# Substitutions in a nanobody against UPF0102 protein J3U88_00545

The target is UPF0102 protein J3U88_00545 from Acidobacteriota, possibly a single domain of it: MIFQLVERLRGMLMPTPFWPISPWKRGEYLARRWYHRRGYHLLAKNWRHGRGEIDLIMANPREVVFVEVKARSGTTEPALHTTLSPDQKKRLTRLAQRYLNQWPEQRIPWRFDLVLVWLRRDRRHRIICTRMLKP

The starting binder is a nanobody of 118 residues: QVQLVETGGGLVQPGGSLKLSCAASGSSLSILLAGWYRQAPGKQRELVATMKSSGSTESEDSVKGRFTISRDNAKNTVYLQMNSLKPEDTAVYYCNAIIEGSPSRLYWGQGTQVTVSS

Computed backbone of the complex, before any changes:
């Protein structure tokens, strides 16, 4: 099963709380908060199976979203054309299905999101969410 | 072990009402989010109603105005009030819920049969 890009959501510039933590952890927190504001709840972070990992697993009663988070710093907004290779899509599909197989009676819709967190030096950030629905 | 248990299903005449219950057993922790789904014979499971952690609710268009999700925090129970039932509402009804924990987890019930028939 191969994902197709369905839509891209470009968030507003928002203030970034200051923390003495890595850009990766800051990006992860901001991505989680972005979903929380949209009615999702965290089910897992850094979920591992074998050599694979999913950064965030978010859910609401309608759906489960498997999230890959990329944090980028700088004064220039990163390119919005990032996509996953066919091999990455296949790997992530297998990981998502392994997570969902814990509840084989579950027929909840799910998707994969690529979330780019742009961290600016002026203590602002922007979320760019690329939704990838499975066919 | 935490389980969600649906009750309140049964046979009812068109135009009748039923109230389904979904109780979390094996845990005193709060239900954070909840939803009701249904699956009719030969069809895919579909969402019917949702409740967010804020307490706000939403019913899907096919049942809007007839079905209402609610909860009783003291009983750790979520309800689906179903009014003006139609034969098309015949299905197995399932609840799901995210229950607070470290980490919080998504649970599904086993389902309860609702049959709307003369």
């Amino acid at each position: 099963m191969i994902f197709q890009l369905v839509e891209r959501l470009r968030g507003m510039l928002m203030p970034t709380p200051f923390w003495p933590i890595s850009p990766w952890k800051r990006g992860e927190y901001l991505a989680r908060r972005w979903y929380h504001r949209r009615g999702y709840h965290l089910l897992a972070k850094n979920w591992r199976h074998g050599r694979g990992e999913i950064d965030l697993i978010m859910a609401n009663p309608r759906e489960v979203v498997f999230v890959e988070v990329k944090a980028r710093s700088g004064t220039t907004e990163p390119a919005l054309h990032t996509t996953l290779s066919p091999d990455q899509k296949k790997r992530l599909t297998r990981l998502a299905q392994r997570y969902l197989n814990q509840w084989p009676e579950q027929r909840i819709p799910w998707r994969f999101d690529l979330v780019l967190v742009w961290l600016r030096r002026d203590r602002r950030h922007r979320i760019i969410c690329t939704r990838m629905l499975k066919p | 072990q935490v389980q969600l248990v649906e009750t309140g299903g049964g046979l009812v005449q068109p135009g009748g009402s039923l109230k389904l219950s979904c109780a979390a057993s094996g845990s005193s922790l709060s239900i954070l989010l909840a939803g009701w789904y249904r699956q009719a014979p030969g069809k895919q499971r579909e969402l019917v109603a949702t409740m967010k952690s804020s307490g706000s609710t939403e019913s899907e268009d096919s049942v809007k105005g007839r079905f209402t999700i609610s909860r009783d925090n003291a009983k750790n129970t979520v309800y689906l009030q179903m009014n003006s039932l139609k034969p098309e509402d015949t299905a197995v009804y399932y609840c799901n819920a995210i229950i607070e924990g470290s980490p919080s987890r998504l649970y599904w019930g086993q389902g309860t049969q609702v049959t709307v028939s003369s």

Numbering runs sequentially along each chain, without an antibody scheme. Every structure and every judgment of binding here is computed, not measured.

The target site combines strand residues, including H41, L43, A59 and N60, with loop residues, including P61, R62, Q106 and I108. Initially, the binder's CDR1 meets H41 and P61, its CDR3 covers H41, L43 and A59, and its E58 and E60 pair with R62. Each mutant is compared with the working design, the best so far.

## E58D

Binder E58, in CDR2, forms a salt bridge with target R62. With aspartate there, predicted affinity falls, and the starting sequence remains the working design. The mutant has no reliable docked position. Aspartate keeps the charge but is one methylene shorter, so reach probably matters.

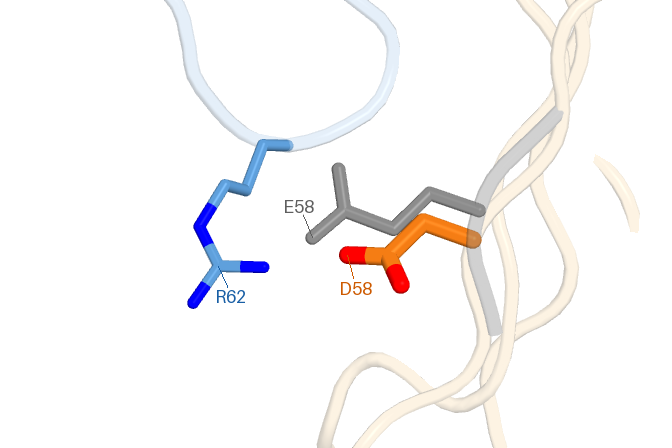
E58D near target R62, with the old side chain gray, the new one orange and target residues blue. Only one of the repeated predictions is pictured each time, with dashes for its possible hydrogen bonds; a bond that most other predictions lack is treated as absent in the text.

## K52M

Binder K52, also in CDR2, makes no consistent contact with the target. Methionine brings a predicted gain, and K52M joins the working design.

M52 lies against target N60 and P61, while binder W108 gains a hydrogen bond to target Q106. A flexible, uncharged chain can probably settle on this surface more easily than lysine, whose charge favors water.

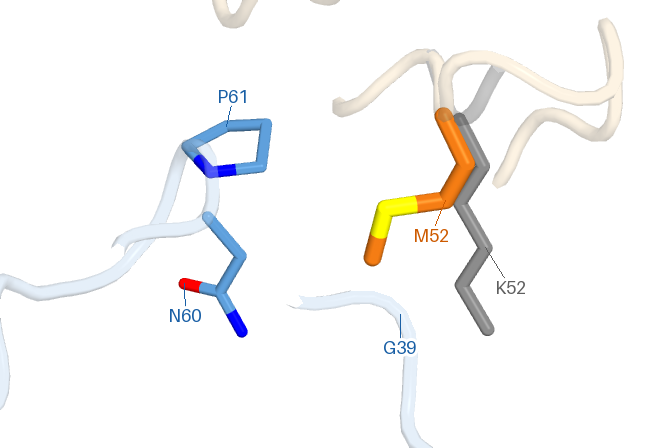
K52M with target G39, N60 and P61.

## A34S

In CDR1, binder A34 only grazes target P61. Serine is expected to hurt and is not kept. Its contact is just as marginal, and the bond from binder W108 to target Q106 disappears. A hydroxyl may be poorly suited beside the nonpolar proline ring, though the contacts explain little.

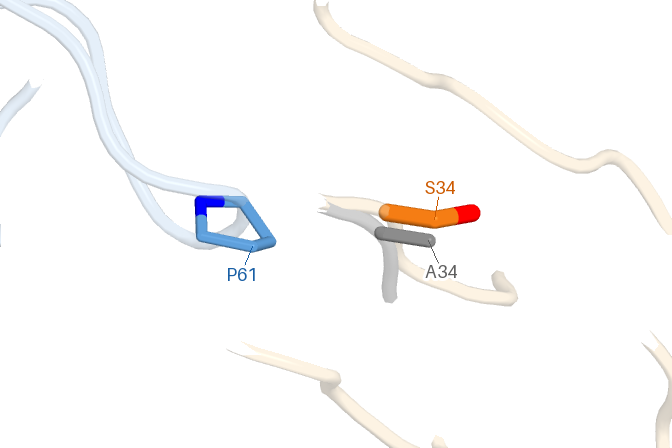
A34S beside target P61.

## L32Q

Binder L32, in CDR1, rests against target H41. Glutamine leaves predicted affinity about level, so leucine stays.

Q32 keeps that contact. Binder S53 gains a hydrogen bond to the target's G39 backbone, while binder W108 loses its bond to Q106. These changes may offset each other, and the position appears to tolerate polarity.

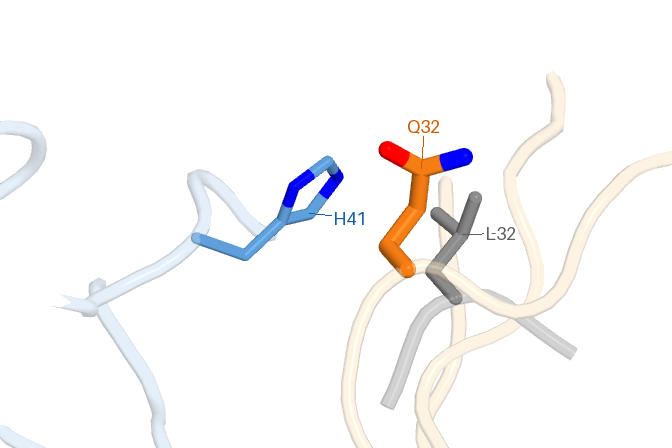
L32Q beside target H41.

## L106H

In the working design, binder L106 in CDR3 touches target I108. Histidine makes little predicted difference and is not adopted.

H106 still meets I108 and adds a hydrogen bond to the target's N60 backbone. Elsewhere, binder M52 reaches target G39, binder W108 bonds to target Q106 through backbone instead, and binder N96 loses its bond to the target's P61 backbone. The exchanges seem to balance.

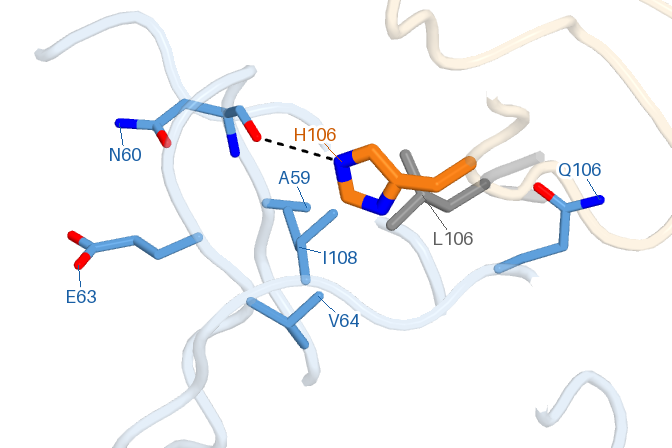
L106H among target A59, N60, E63, V64, Q106 and I108.

## L33I

Binder L33, in CDR1, contacts target N60 and P61. Its isomer isoleucine gives a predicted loss, and leucine remains.

I33 keeps P61 but loses N60, although binder L106 and W108 now reach target W103. Isoleucine branches closer to the backbone, which may place its bulk awkwardly.

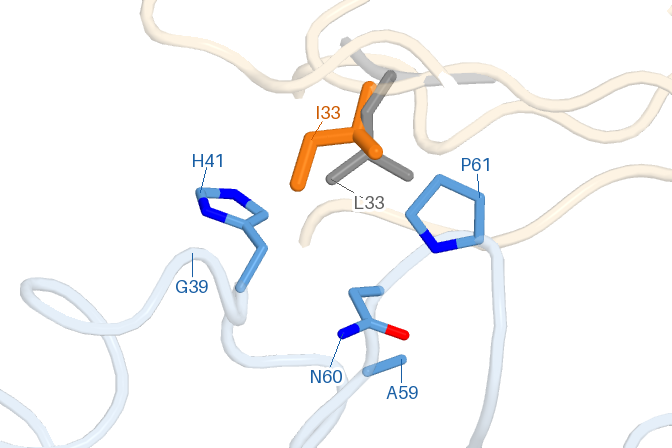
L33I with target G39, H41, A59, N60 and P61.

## N96D

Binder N96, at the base of CDR3, hydrogen-bonds to the backbone of target P61. Predicted affinity falls sharply with aspartate, which is discarded.

No dependable complex emerges. Proline's backbone offers only a carbonyl acceptor, so the substitution likely replaces a needed donor with a negative charge facing that oxygen.

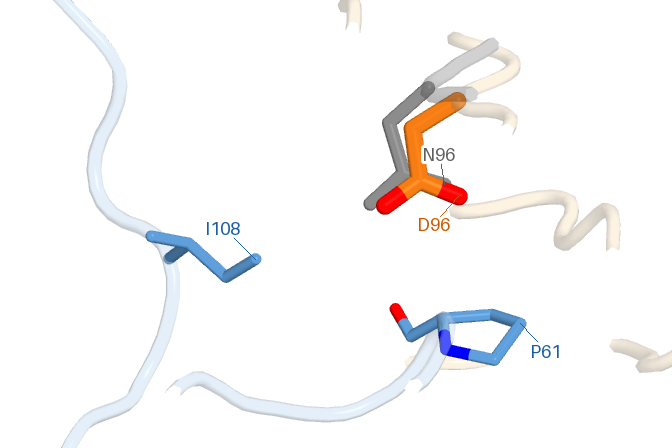
N96D near target P61 and I108.

## L106G

Glycine removes the side chain with which binder L106 touches target I108. The result is a large predicted loss, so the working design stands.

The mutant's placement is uncertain. Since histidine is tolerated here, the position probably needs bulk more than leucine specifically. Glycine may also loosen CDR3.

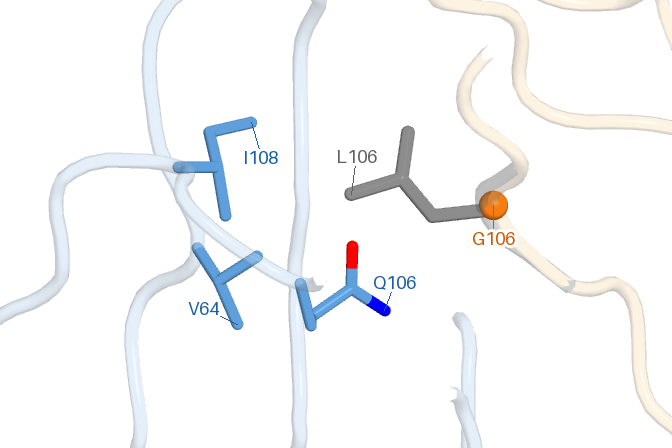
L106G laid onto the earlier design's pose, with target V64, Q106 and I108.

## L33Y

Tyrosine puts an aromatic ring where binder L33 meets target N60 and P61. This is expected to hurt badly and is not carried forward. The mutant finds no convincing binding arrangement, plausibly because the ring needs more room than is available.

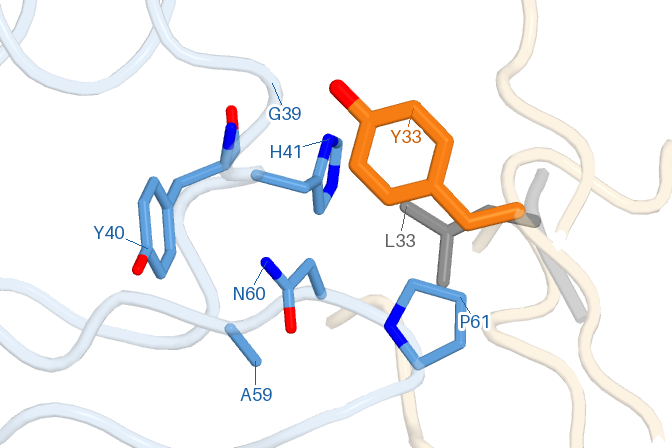
L33Y with target G39, Y40, H41, A59, N60 and P61.

## L32F

Phenylalanine replaces binder L32, the neighbor of target H41. Predicted affinity falls, and leucine is retained.

F32 still touches H41, and binder L106 gains target W103, but binder W108 loses its bond to Q106. L32Q loses that bond too without a predicted penalty, so the rigid ring is the likelier cause.

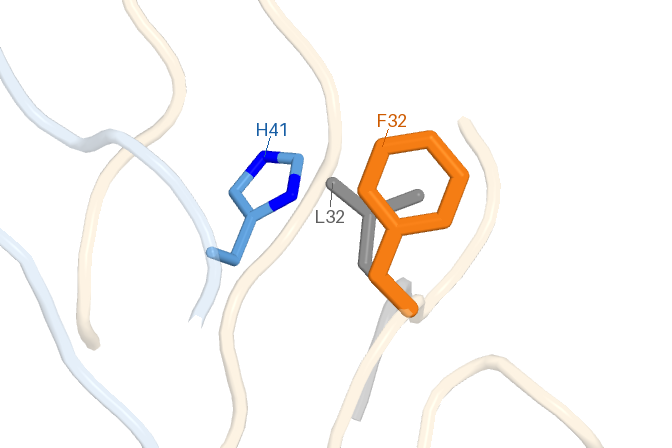
L32F beside target H41.

## L32W

Tryptophan offers target H41 a still larger partner in place of binder L32. A steep predicted loss follows, leaving the working design unchanged.

The H41 contact persists and binder L106 reaches target W103, but binder T50 and M52 lose target P61, and binder I98 loses target L43. The trend through phenylalanine to tryptophan suggests that large rings push the binder out of its fit.

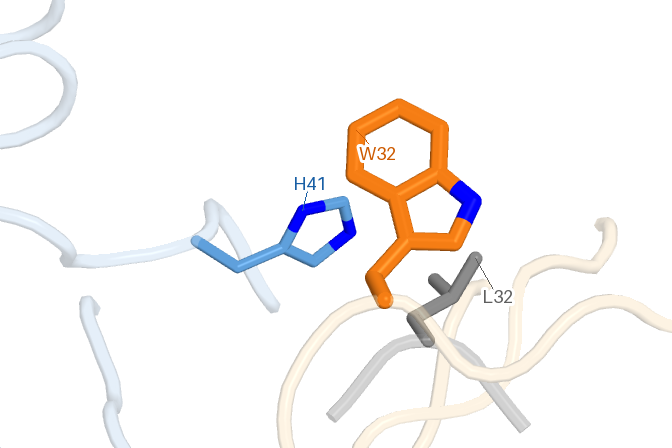
L32W beside target H41.

## S104T

Binder S104, in CDR3, hydrogen-bonds to target H41. With threonine, predicted affinity holds roughly steady, and serine stays.

T104 only brushes target H41, L42 and L43. The hydrogen bond is gone, as is binder I98's contact with H41, which suggests that the bond contributes little.

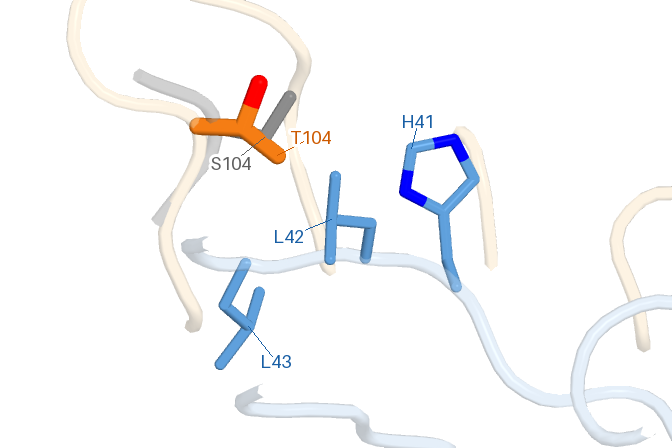
S104T with target H41, L42 and L43.

## S104A

Alanine removes the hydroxyl that binder S104 presents to target H41. Predicted affinity rises, and S104A joins K52M in the working design.

A104 itself only skims target H41, L42 and L43. Binder L33 gains target H41, framework R45 gains Q106, and N96 sits against P61. Meanwhile binder T50 and M52 lose P61, and I98 loses L43. L32W shares those losses, so they cannot alone decide the outcome. Alanine may let the loop settle better than either hydroxyl-bearing residue does.

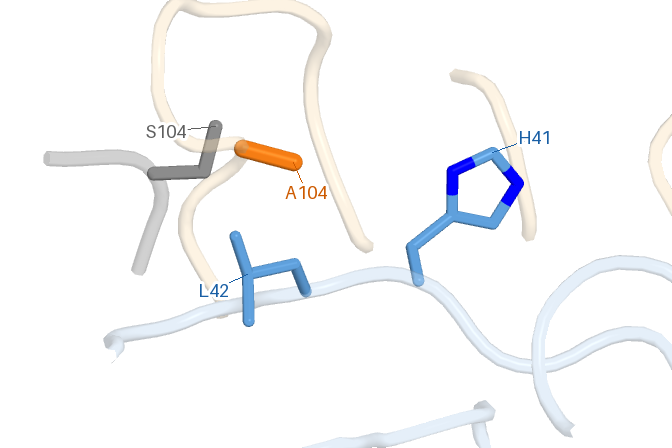
S104A with target H41 and L42.

## L33S

Binder L33 now touches target H41, N60 and P61. Shrinking it to serine is expected to help, and the working design takes up L33S.

S33 retains only P61, so the contacts do not explain the gain. Taken with isoleucine and tyrosine, the result suggests a cramped spot where a small residue relieves crowding.

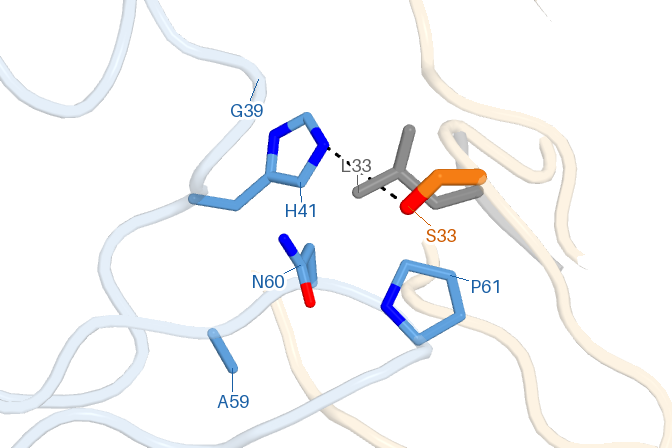
L33S with target G39, H41, A59, N60 and P61.

## S33R

Arginine replaces binder S33, which lies against target P61. Predicted affinity falls steeply, so serine stays. The mutant has no credible bound position. A long, charged chain probably overfills the space, consistent with the tyrosine result.

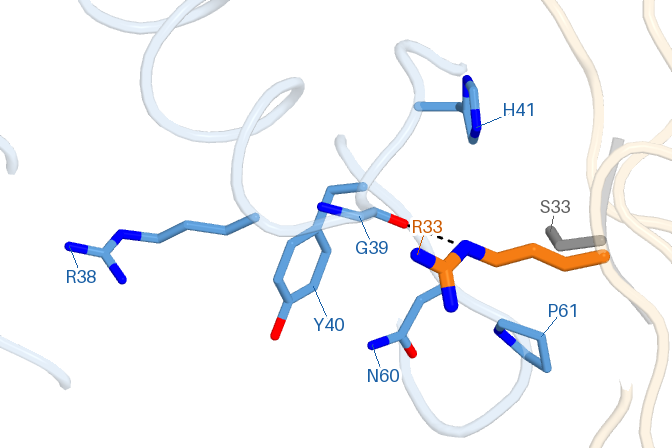
S33R with target R38, G39, Y40, H41, N60 and P61.

## The resulting design

The best design overall carries L33S, K52M and S104A: QVQLVETGGGLVQPGGSLKLSCAASGSSLSILSAGWYRQAPGKQRELVATMMSSGSTESEDSVKGRFTISRDNAKNTVYLQMNSLKPEDTAVYYCNAIIEGSPARLYWGQGTQVTVSS

It shows a large predicted gain over the start, and its interface is modelled with confidence. In this complex, binder A104 forms a backbone-to-backbone hydrogen bond with target L42.

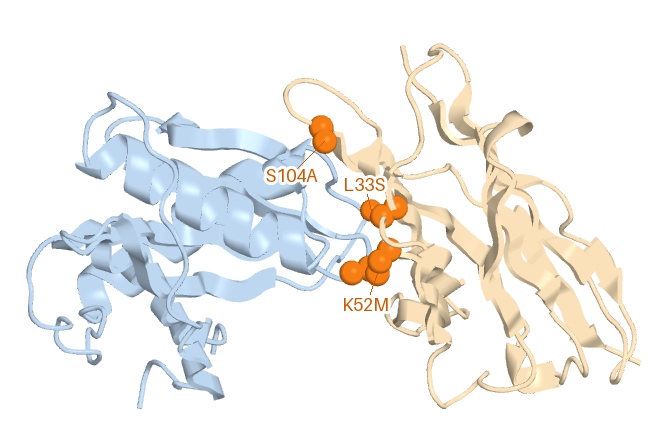
The whole final complex, target pale blue and binder pale orange, with side chains that differ from the start as orange spheres.

## What this target wants from a binder

The predictions favor a close fit around target P61 and R62. Binder Y37 hydrogen-bonds to their backbone, N96 donates to P61, and E58 and E60 form salt bridges with R62. Glutamate's reach is favored at 58, and a neutral donor at 96.

Nearby, the predictions favor small residues at binder positions 33 (serine) and 34 (alanine), with methionine at 52 against target N60. Along the target's H41 to L43 strand, they favor a medium-sized, nonaromatic residue at binder 32 and alanine at 104. Binder 106 appears to need a substantial side chain, which joins W108 in covering the target's W103, Q106 and I108 patch. Binder Y37, E60, I98 and W108 all make contacts but are never varied, so their requirements remain untested.

The predictions argue against aromatic rings at binder 32, isoleucine or larger residues at 33, serine at 34, aspartate at 58 or 96, and glycine at 106.